Side-chain recognition between a minibinder and a clostridial YARHG domain

The target was a YARHG domain-containing protein from an unclassified Clostridium, and the sequence used may represent a single domain of it.

Target sequence: MAENTNTQDDYYIFPDSDSRYYTEDELRMCADEELRLGRNEIYARHGYIFGSADLNSYFQSMNWYHGYLTADQFDDSVLNEYERANLDMIKREEEWRK

The starting design was a helical minibinder of 79 residues.

Starting sequence: MDEKLREIVDYAEYKYKEEGMSPPAALVLFARRAAALGYDKEVVYARYDYLRKRGVDEGEALLETLYYAYEYFRKRRAQ

Computed backbone of the complex, before any changes:
Amino acid sequence: MAENTNTQDDYYIFPDSDSRYYTEDELRMCADEELRLGRNEIYARHGYIFGSADLNSYFQSMNWYHGYLTADQFDDSVLNEYERANLDMIKREEEWRK
Amino acid sequence: MDEKLREIVDYAEYKYKEEGMSPPAALVLFARRAAALGYDKEVVYARYDYLRKRGVDEGEALLETLYYAYEYFRKRRAQ
């Protein structure tokens, strides 16, 4: 039978952020910090190098992360329709919780 | 299973103490890895939030939560 957990999936907060739309209900289930890290994870998947030691230490602990684009080099056009929508949804949820 | 659980506790503590990962980020790192092992990550978040609401410093709240979760999970995961 299919496995309910996947070790690689557990290292992504939002494993499908580039291929499906996450729902409001799913995001409401996330802890505050999961939302923050998950939002940044969308950029991290594209090689974004973060300015903070916090975010860098977190993403460098992930097997999938390879930073190679500074903020000056990063172009938001690499984000697809799913990623853009999911970023907006995550930001709305974060704002709602304030 | 206890060894794996200990490993993820130690790793999160190391990232916080030695690499400058913030306590909230280290908490998520631990919680996600605990979930991958089949443990209930909401136990982790609930304990941390409880401590923070009582005014416990972020770093101390992280460390206390890691050790609390270790004991809680090893008793409940039916090992």

The site on the target comprised a loop from Asp10 to Ile13, a helical patch bearing Glu33, Glu34 and Leu37, and another helical stretch from Asp54 to Ser61. It mixed acidic and hydroxyl groups with nonpolar surface. The binder laid its second helix across this site, flanked by its first helix and the following loop on one side and its third helix on the other. All structures were predicted, and every effect was inferred by comparing modelled interfaces, with nothing measured. The starting design served as the current lead until a mutant displaced it.

The Glu19Pro/Met21His mutant ranked far worse than the current lead, and the model could not place it reliably on the target. Binder Glu19 had hydrogen-bonded to target Ser57, while binder Met21 had rested against target Ser57 and Tyr58. Proline cannot form that side-chain bond and tends to disrupt helices, and histidine is more polar and less pliable than methionine. Either change could have been responsible.

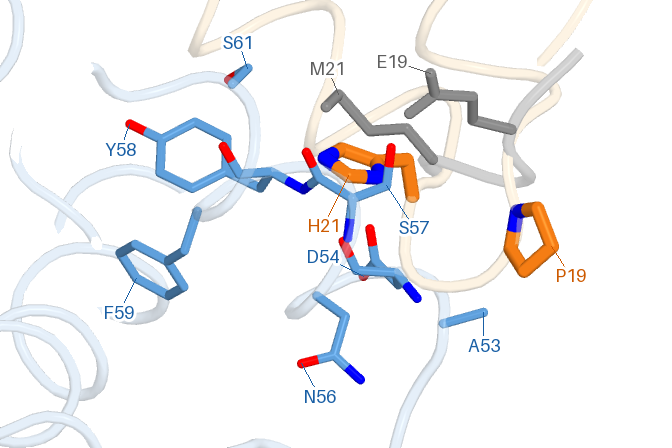
Glu19Pro/Met21His overlaid on the lead's pose near target Ser57 and Tyr58, with old side chains in gray, new ones in orange and target residues in blue. Here and below, any dashes link polar atoms that lie close in one sampled model; some don't hold up in repeat predictions, and the text doesn't count them.

Val28Asn/Leu29Lys also underperformed severely in silico and had no dependable docked position. In the lead, Val28 lay against target Glu33, Glu34 and Leu37, and Leu29 against target Tyr58. Putting an amide and a charge in the middle of this nonpolar helix face probably made it costly to bury.

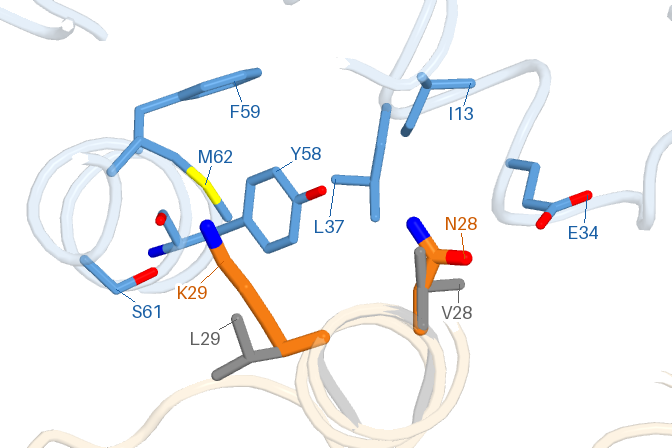
Val28Asn/Leu29Lys overlaid on the lead's pose, with target Glu34, Leu37 and Tyr58.

Arg32Glu/Tyr45Arg was greatly inferior by the score, its orientation left uncertain. Binder Arg32 had formed a salt bridge with target Glu34, hydrogen-bonded to the backbone of target Tyr12 and leaned on target Ile13. Binder Tyr45 had touched target Ala31 and Glu34, donating a hydrogen bond to the latter. Charge reversal at position 32 would be expected to repel that glutamate, although the loss of the tyrosine may have mattered too.

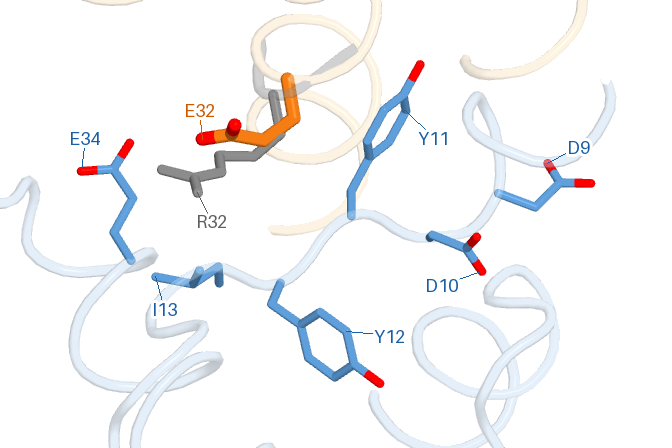
Arg32Glu beside target Tyr12, Ile13 and Glu34.

By the model, Tyr11Lys/Ser22Lys was much less likely to bind, and no convincing complex emerged. The binder's Tyr11 had packed against target Ser61, and its loop residue Ser22 had hydrogen-bonded to target Asp54 through both backbone and side chain. Lysine might seem a natural partner for aspartate, but its long chain is unlikely to reproduce the close geometry of a serine hydroxyl. This cost could not be separated from that of removing the aromatic ring.

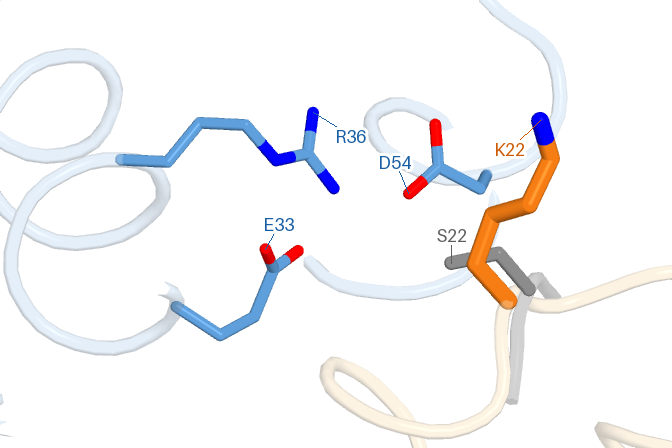
Ser22Lys with target Glu33, Arg36 and Asp54.

Ala25Phe/Tyr45Ile ranked far below the current lead, with no well-defined binding mode. The methyl group of binder Ala25 had sat against target Leu37, where a phenyl ring may not have fitted. Isoleucine at binder position 45 also lacked the hydroxyl that had reached target Glu34.

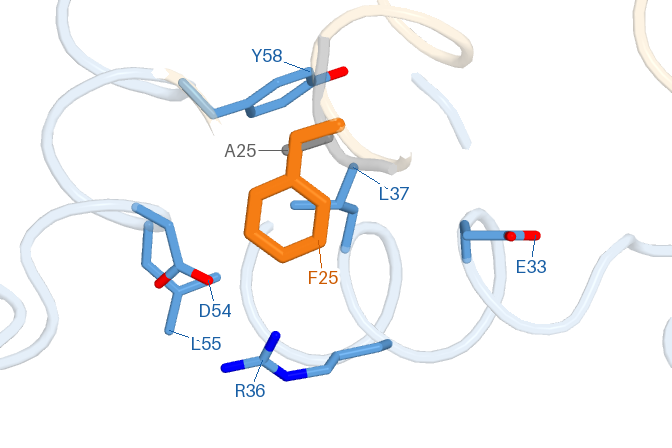
Ala25Phe among target Glu33, Leu37, Asp54 and Tyr58.

Leu29Met/Lys41Gln underperformed by a wide margin and could not be docked with any certainty. Methionine preserved the nonpolar character of the binder residue facing target Tyr58 but altered its shape. Glutamine removed the charge with which binder Lys41 had paired with target Glu34. Both substitutions were fairly mild, yet together they were not tolerated.

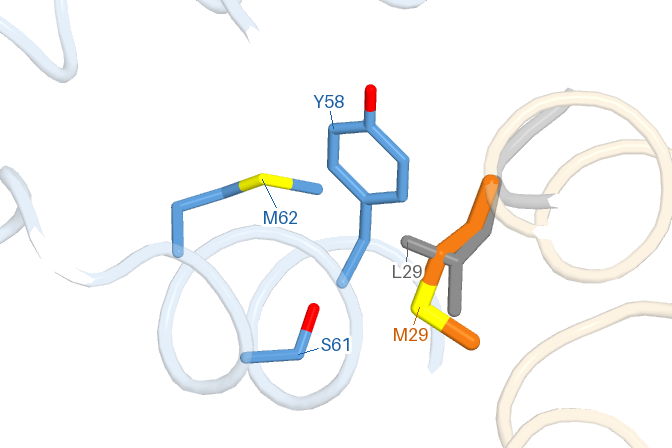
Leu29Met facing target Tyr58, Ser61 and Met62.

The score placed Arg32Ser/Tyr45Gln far behind the current lead. Binder Ser32 only grazed target Tyr11, having given up the arginine's links to target Tyr12, Ile13 and Glu34. Binder Gln45 brushed target Ala31 and no longer bonded to Glu34. The shorter side chains apparently could not span the gap, and a new hydrogen bond from binder Lys15 to target Ser61 did not compensate.

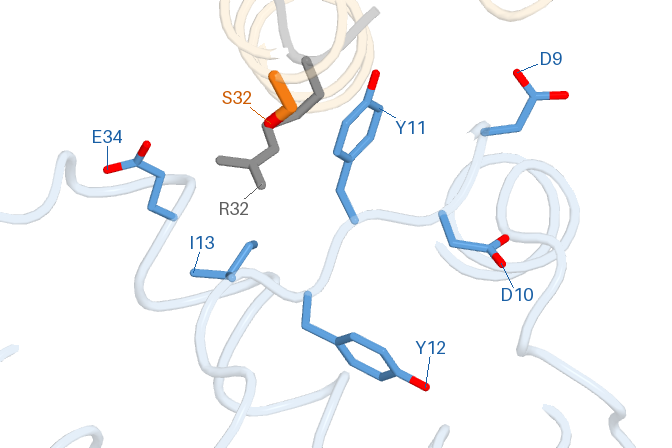
Arg32Ser near target Tyr11, Tyr12, Ile13 and Glu34.

Ala46Gly outperformed the starting design in silico and became the current lead. Neither alanine nor glycine at this position in the binder's third helix made lasting contact with the target, so the contacts did not explain the gain. A small adjustment of the binder's own helix packing was one possibility.

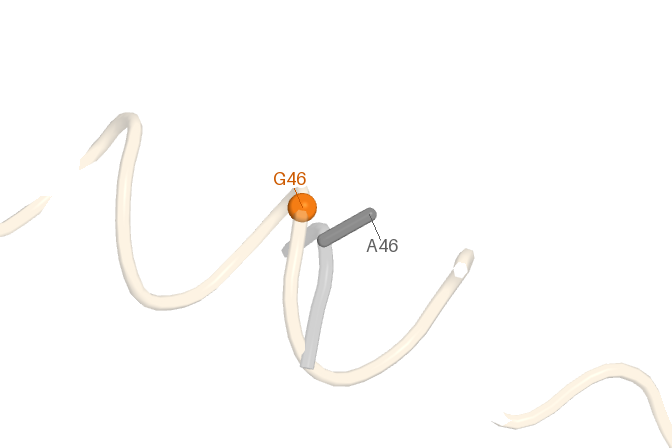
Ala46Gly, with no target residue close enough to be drawn.

Lys15Leu/Pro24Tyr, built on this new lead, ranked much worse and adopted a different pose. Binder Lys15 had lain along target Ser57 and hydrogen-bonded to its backbone, whereas leucine, which has no side-chain donor, made only glancing contact with target Tyr11. Binder Tyr24 touched target Leu37 as well as the Glu33 that proline had met. That extra packing belonged to a rearranged complex and did not rescue it.

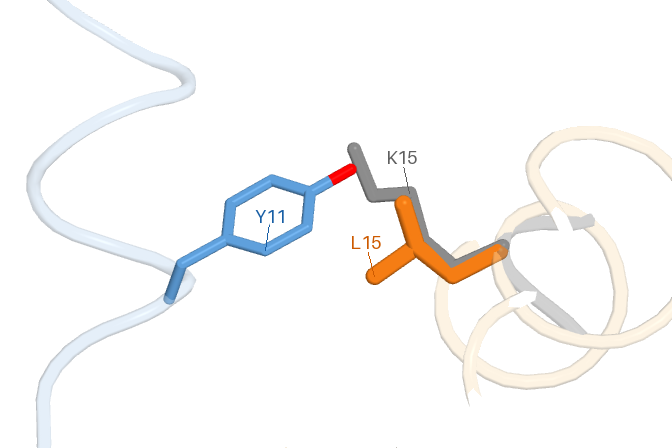
Lys15Leu near target Tyr11, with the lead superimposed on the mutant's pose.

Glu19Arg/Tyr45Phe proved far inferior by the score. Binder Arg19 bonded to target Ser57 through its backbone, where glutamate had used its side chain. Binder Phe45 packed against target Ala31 and Glu34 but could not hydrogen-bond to the carboxylate, and binder Lys15 again picked up target Ser61. The result suggested that ring packing was not enough without the original polar contacts, though it did not show which mutation cost more.

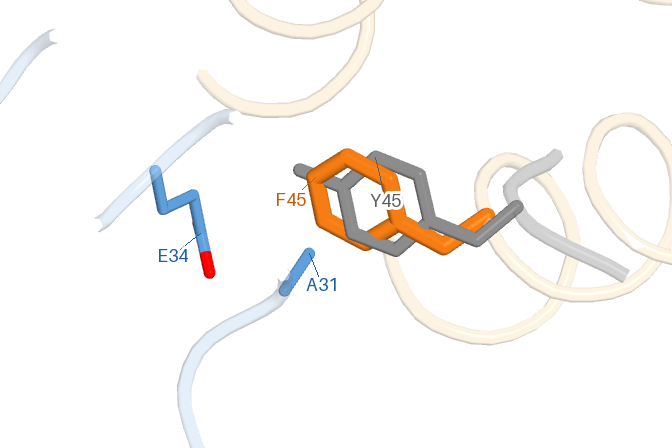
Tyr45Phe against target Ala31 and Glu34.

Lys15Thr/Ala25His was predicted to be far less likely to bind, and its placement was unresolved. Threonine was probably too short to reach the backbone of target Ser57 as binder Lys15 had. Histidine, like phenylalanine before it, put a ring where binder Ala25 had fitted closely against target Leu37.

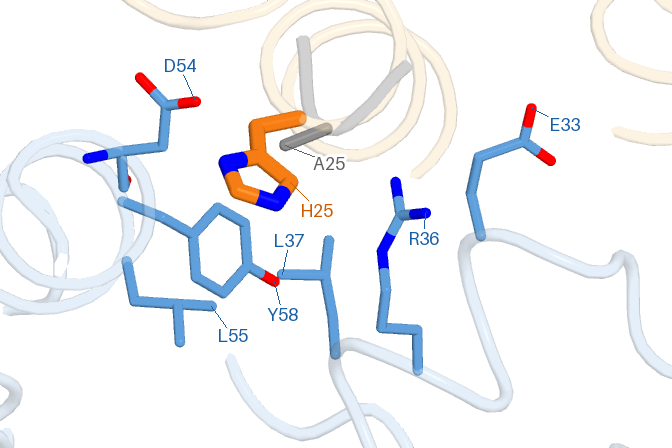
Ala25His among target Glu33, Leu37, Asp54 and Tyr58.

The single mutant Leu29Tyr ranked far worse. In the current lead, binder Leu29 touched both Tyr58 and Ser61 of the target, but tyrosine kept only the contact with Tyr58. A flat, larger side chain with a polar tip seemed a poor match for the space between them.

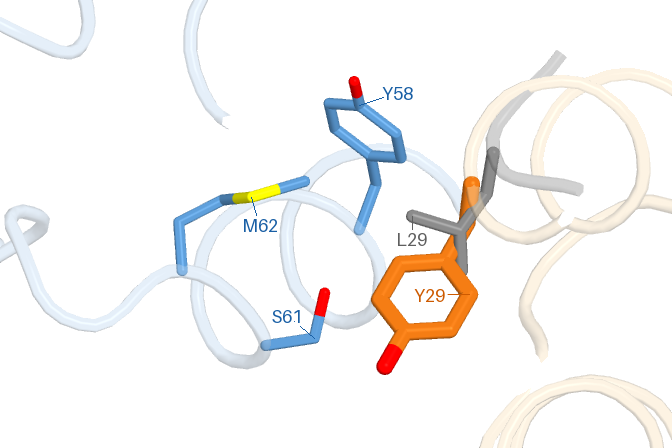
Leu29Tyr beside target Tyr58, Ser61 and Met62.

Tyr11Val/Lys41Glu underperformed heavily in silico. Binder Val11 fell short of target Ser61, which the tyrosine had covered, and binder Glu41 placed a negative charge near target Glu34, where there had been a salt bridge. Binder Lys15 also left target Ser57 for Ser61. Repulsion and lost packing plausibly both contributed.

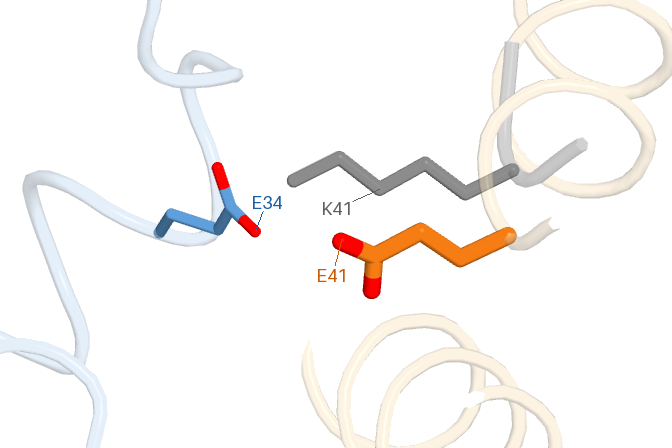
Lys41Glu next to target Glu34.

Leu29Ile was markedly inferior by the score, despite merely exchanging one isomer for another. Isoleucine still met target Tyr58 but no longer touched Ser61. The disturbance spread, as binder Tyr11 lost its packing on target Ser61, binder Lys15 its packing on Ser57, and binder Arg33 its hydrogen bond to the Ser61 backbone. Branching closer to the backbone may have changed how the helix sat. Together with the tyrosine result, this implied that position 29 depended on leucine's shape as well as its hydrophobicity.

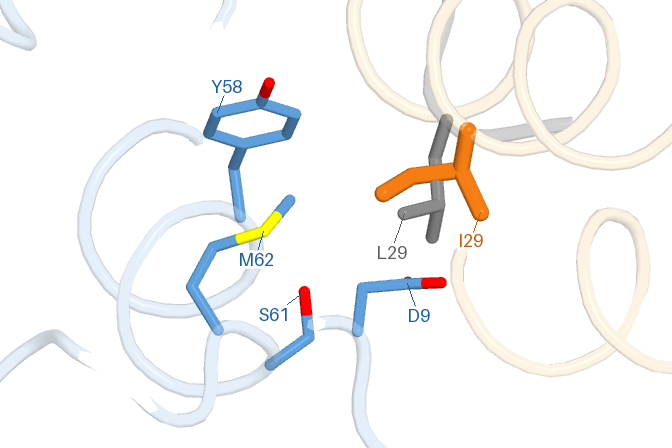
Leu29Ile with target Tyr58, Ser61 and Met62.

Val9Leu/Val28Arg ranked well below the current lead, a large drop, and yielded no trustworthy complex. Binder Val9 had no persistent target contact, while binder Val28 had nestled among target Glu33, Glu34 and Leu37. Despite the nearby acids, a long, charged arginine probably suited that close-packed spot poorly, although an internal effect of Leu9 could not be excluded.

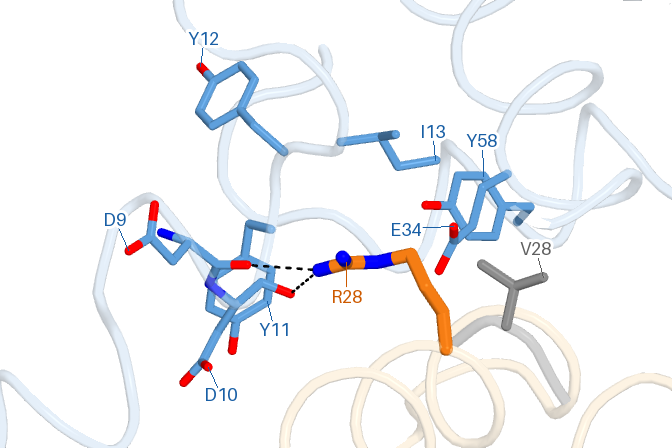
Val28Arg near target Ile13, Glu34 and Tyr58.

Ala36Arg/Glu71Asp was superior by the score and took over as the current lead, retaining Gly46. Binder Ala36 had made no sustained target contact in the preceding lead. Arginine reached out to form a salt bridge with target Asp10 and packed against target Tyr11. Binder residue 71 stayed clear of the target in either form. The new contacts made Ala36Arg the likelier source of the gain, but it was not tested alone.

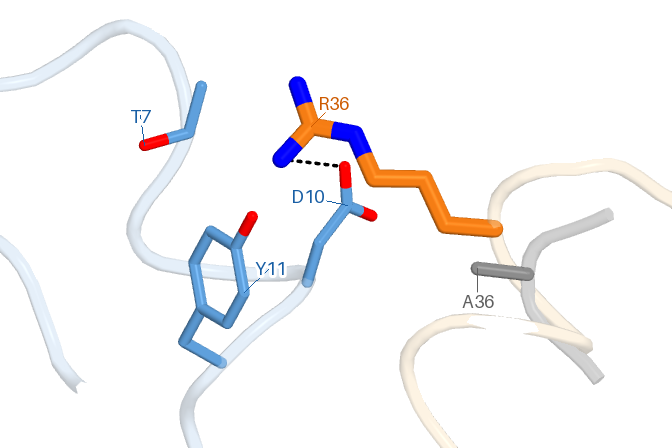
Ala36Arg with target Thr7, Asp10 and Tyr11.

Tyr68Trp/Tyr70Phe ranked better still, and both mutations were carried forward into the current lead. These positions lay in the binder's fourth helix and made no regular target contact before or after. The contacts therefore offered no explanation, and any influence on the binder's own fold remained conjecture.

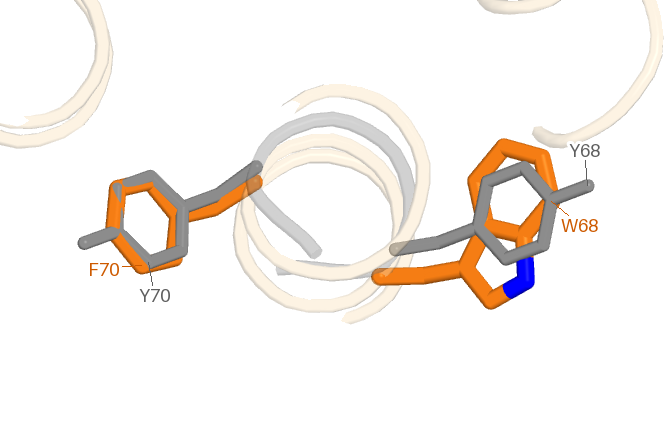
Tyr68Trp/Tyr70Phe, with no target residue within drawing range.

Val28Ser alone left the binder much less likely to bind, by the model, and without a credible docked arrangement. Serine is smaller and more polar than valine and presumably could not fill the space against target Glu33, Glu34 and Leu37. This mutant isolated position 28 and agreed with the paired asparagine and arginine mutants in pointing to a need for compact nonpolar packing.

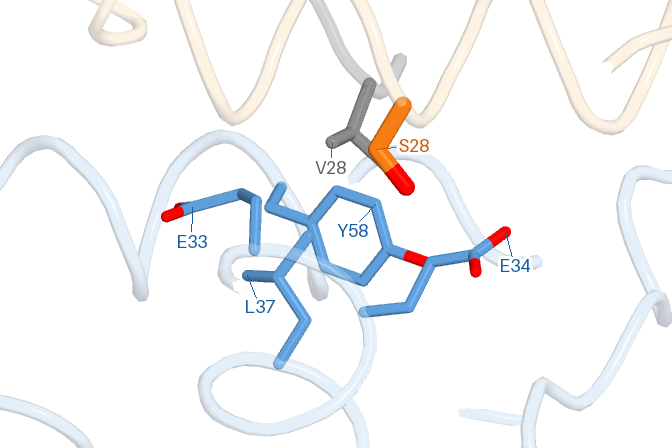
Val28Ser among target Glu33, Glu34, Leu37 and Tyr58.

Lys15Arg greatly underperformed the current lead in silico, although it conserved the charge. Binder Lys15 had packed on target Ser57 and hydrogen-bonded to its backbone and to Ser61. Arginine instead paired with target Asp10, and the pose shifted. Binder Ala25 gained contact with target Tyr58, but binder Tyr11 lost target Ser61, and binder Glu19 and Met21 lost target Ser57. The new salt bridge apparently could not repay those losses. As with leucine and threonine, the replacement seemed unable to reproduce lysine's combination of reach and a compact donor group.

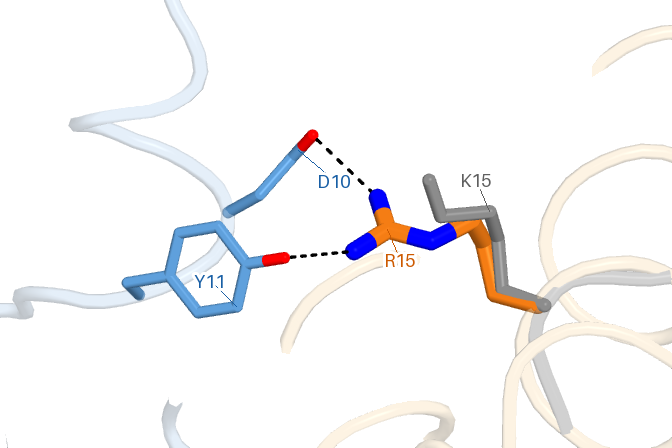
Lys15Arg near target Asp10 and Tyr11, with the lead superimposed on the mutant's pose.

The best design overall was Ala36Arg/Ala46Gly/Tyr68Trp/Tyr70Phe/Glu71Asp. It ranked far better than the starting design, and its interface was predicted with confidence. Of the mutated residues only Arg36 engaged the target, and in this model it also hydrogen-bonded to target Tyr11.

Final sequence: MDEKLREIVDYAEYKYKEEGMSPPAALVLFARRAARLGYDKEVVYGRYDYLRKRGVDEGEALLETLYWAFDYFRKRRAQ

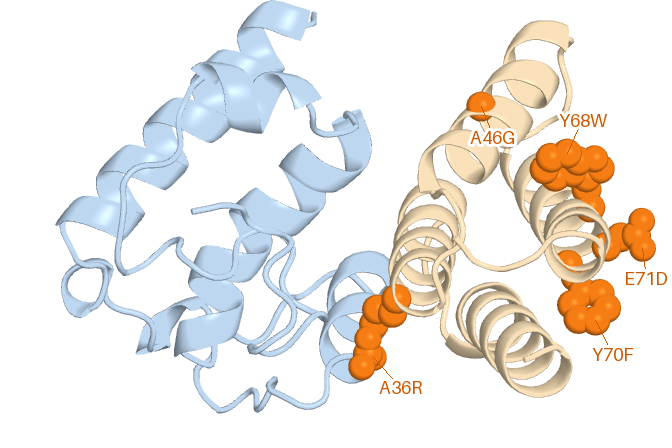
The final complex, with the target in pale blue, the binder in pale orange and side chains that differ from the start as orange spheres.

For this target, the predictions favored a closely fitted nonpolar center on the binder's second helix, with valine at 28 against target Glu33, Glu34 and Leu37, and leucine at 29 against target Tyr58 and Ser61. At one edge they favored lysine at binder position 15 for target Ser57 and Ser61. Single mutants supported each of these choices.

Paired mutants gave less specific support for the rest. They favored a small alanine at binder position 25, and Arg32, Lys41 and the hydroxyl-bearing Tyr45 around target Glu34, with Arg36 reaching target Asp10 and Tyr11. They also favored keeping binder Tyr11, Glu19, Met21 and Ser22 along the target stretch from Asp54 to Ser61. The changes to avoid, according to the predictions, were polar or reshaped side chains in the center, rings at position 25, acids facing target Glu34, and new contacts bought by displacing the established pose.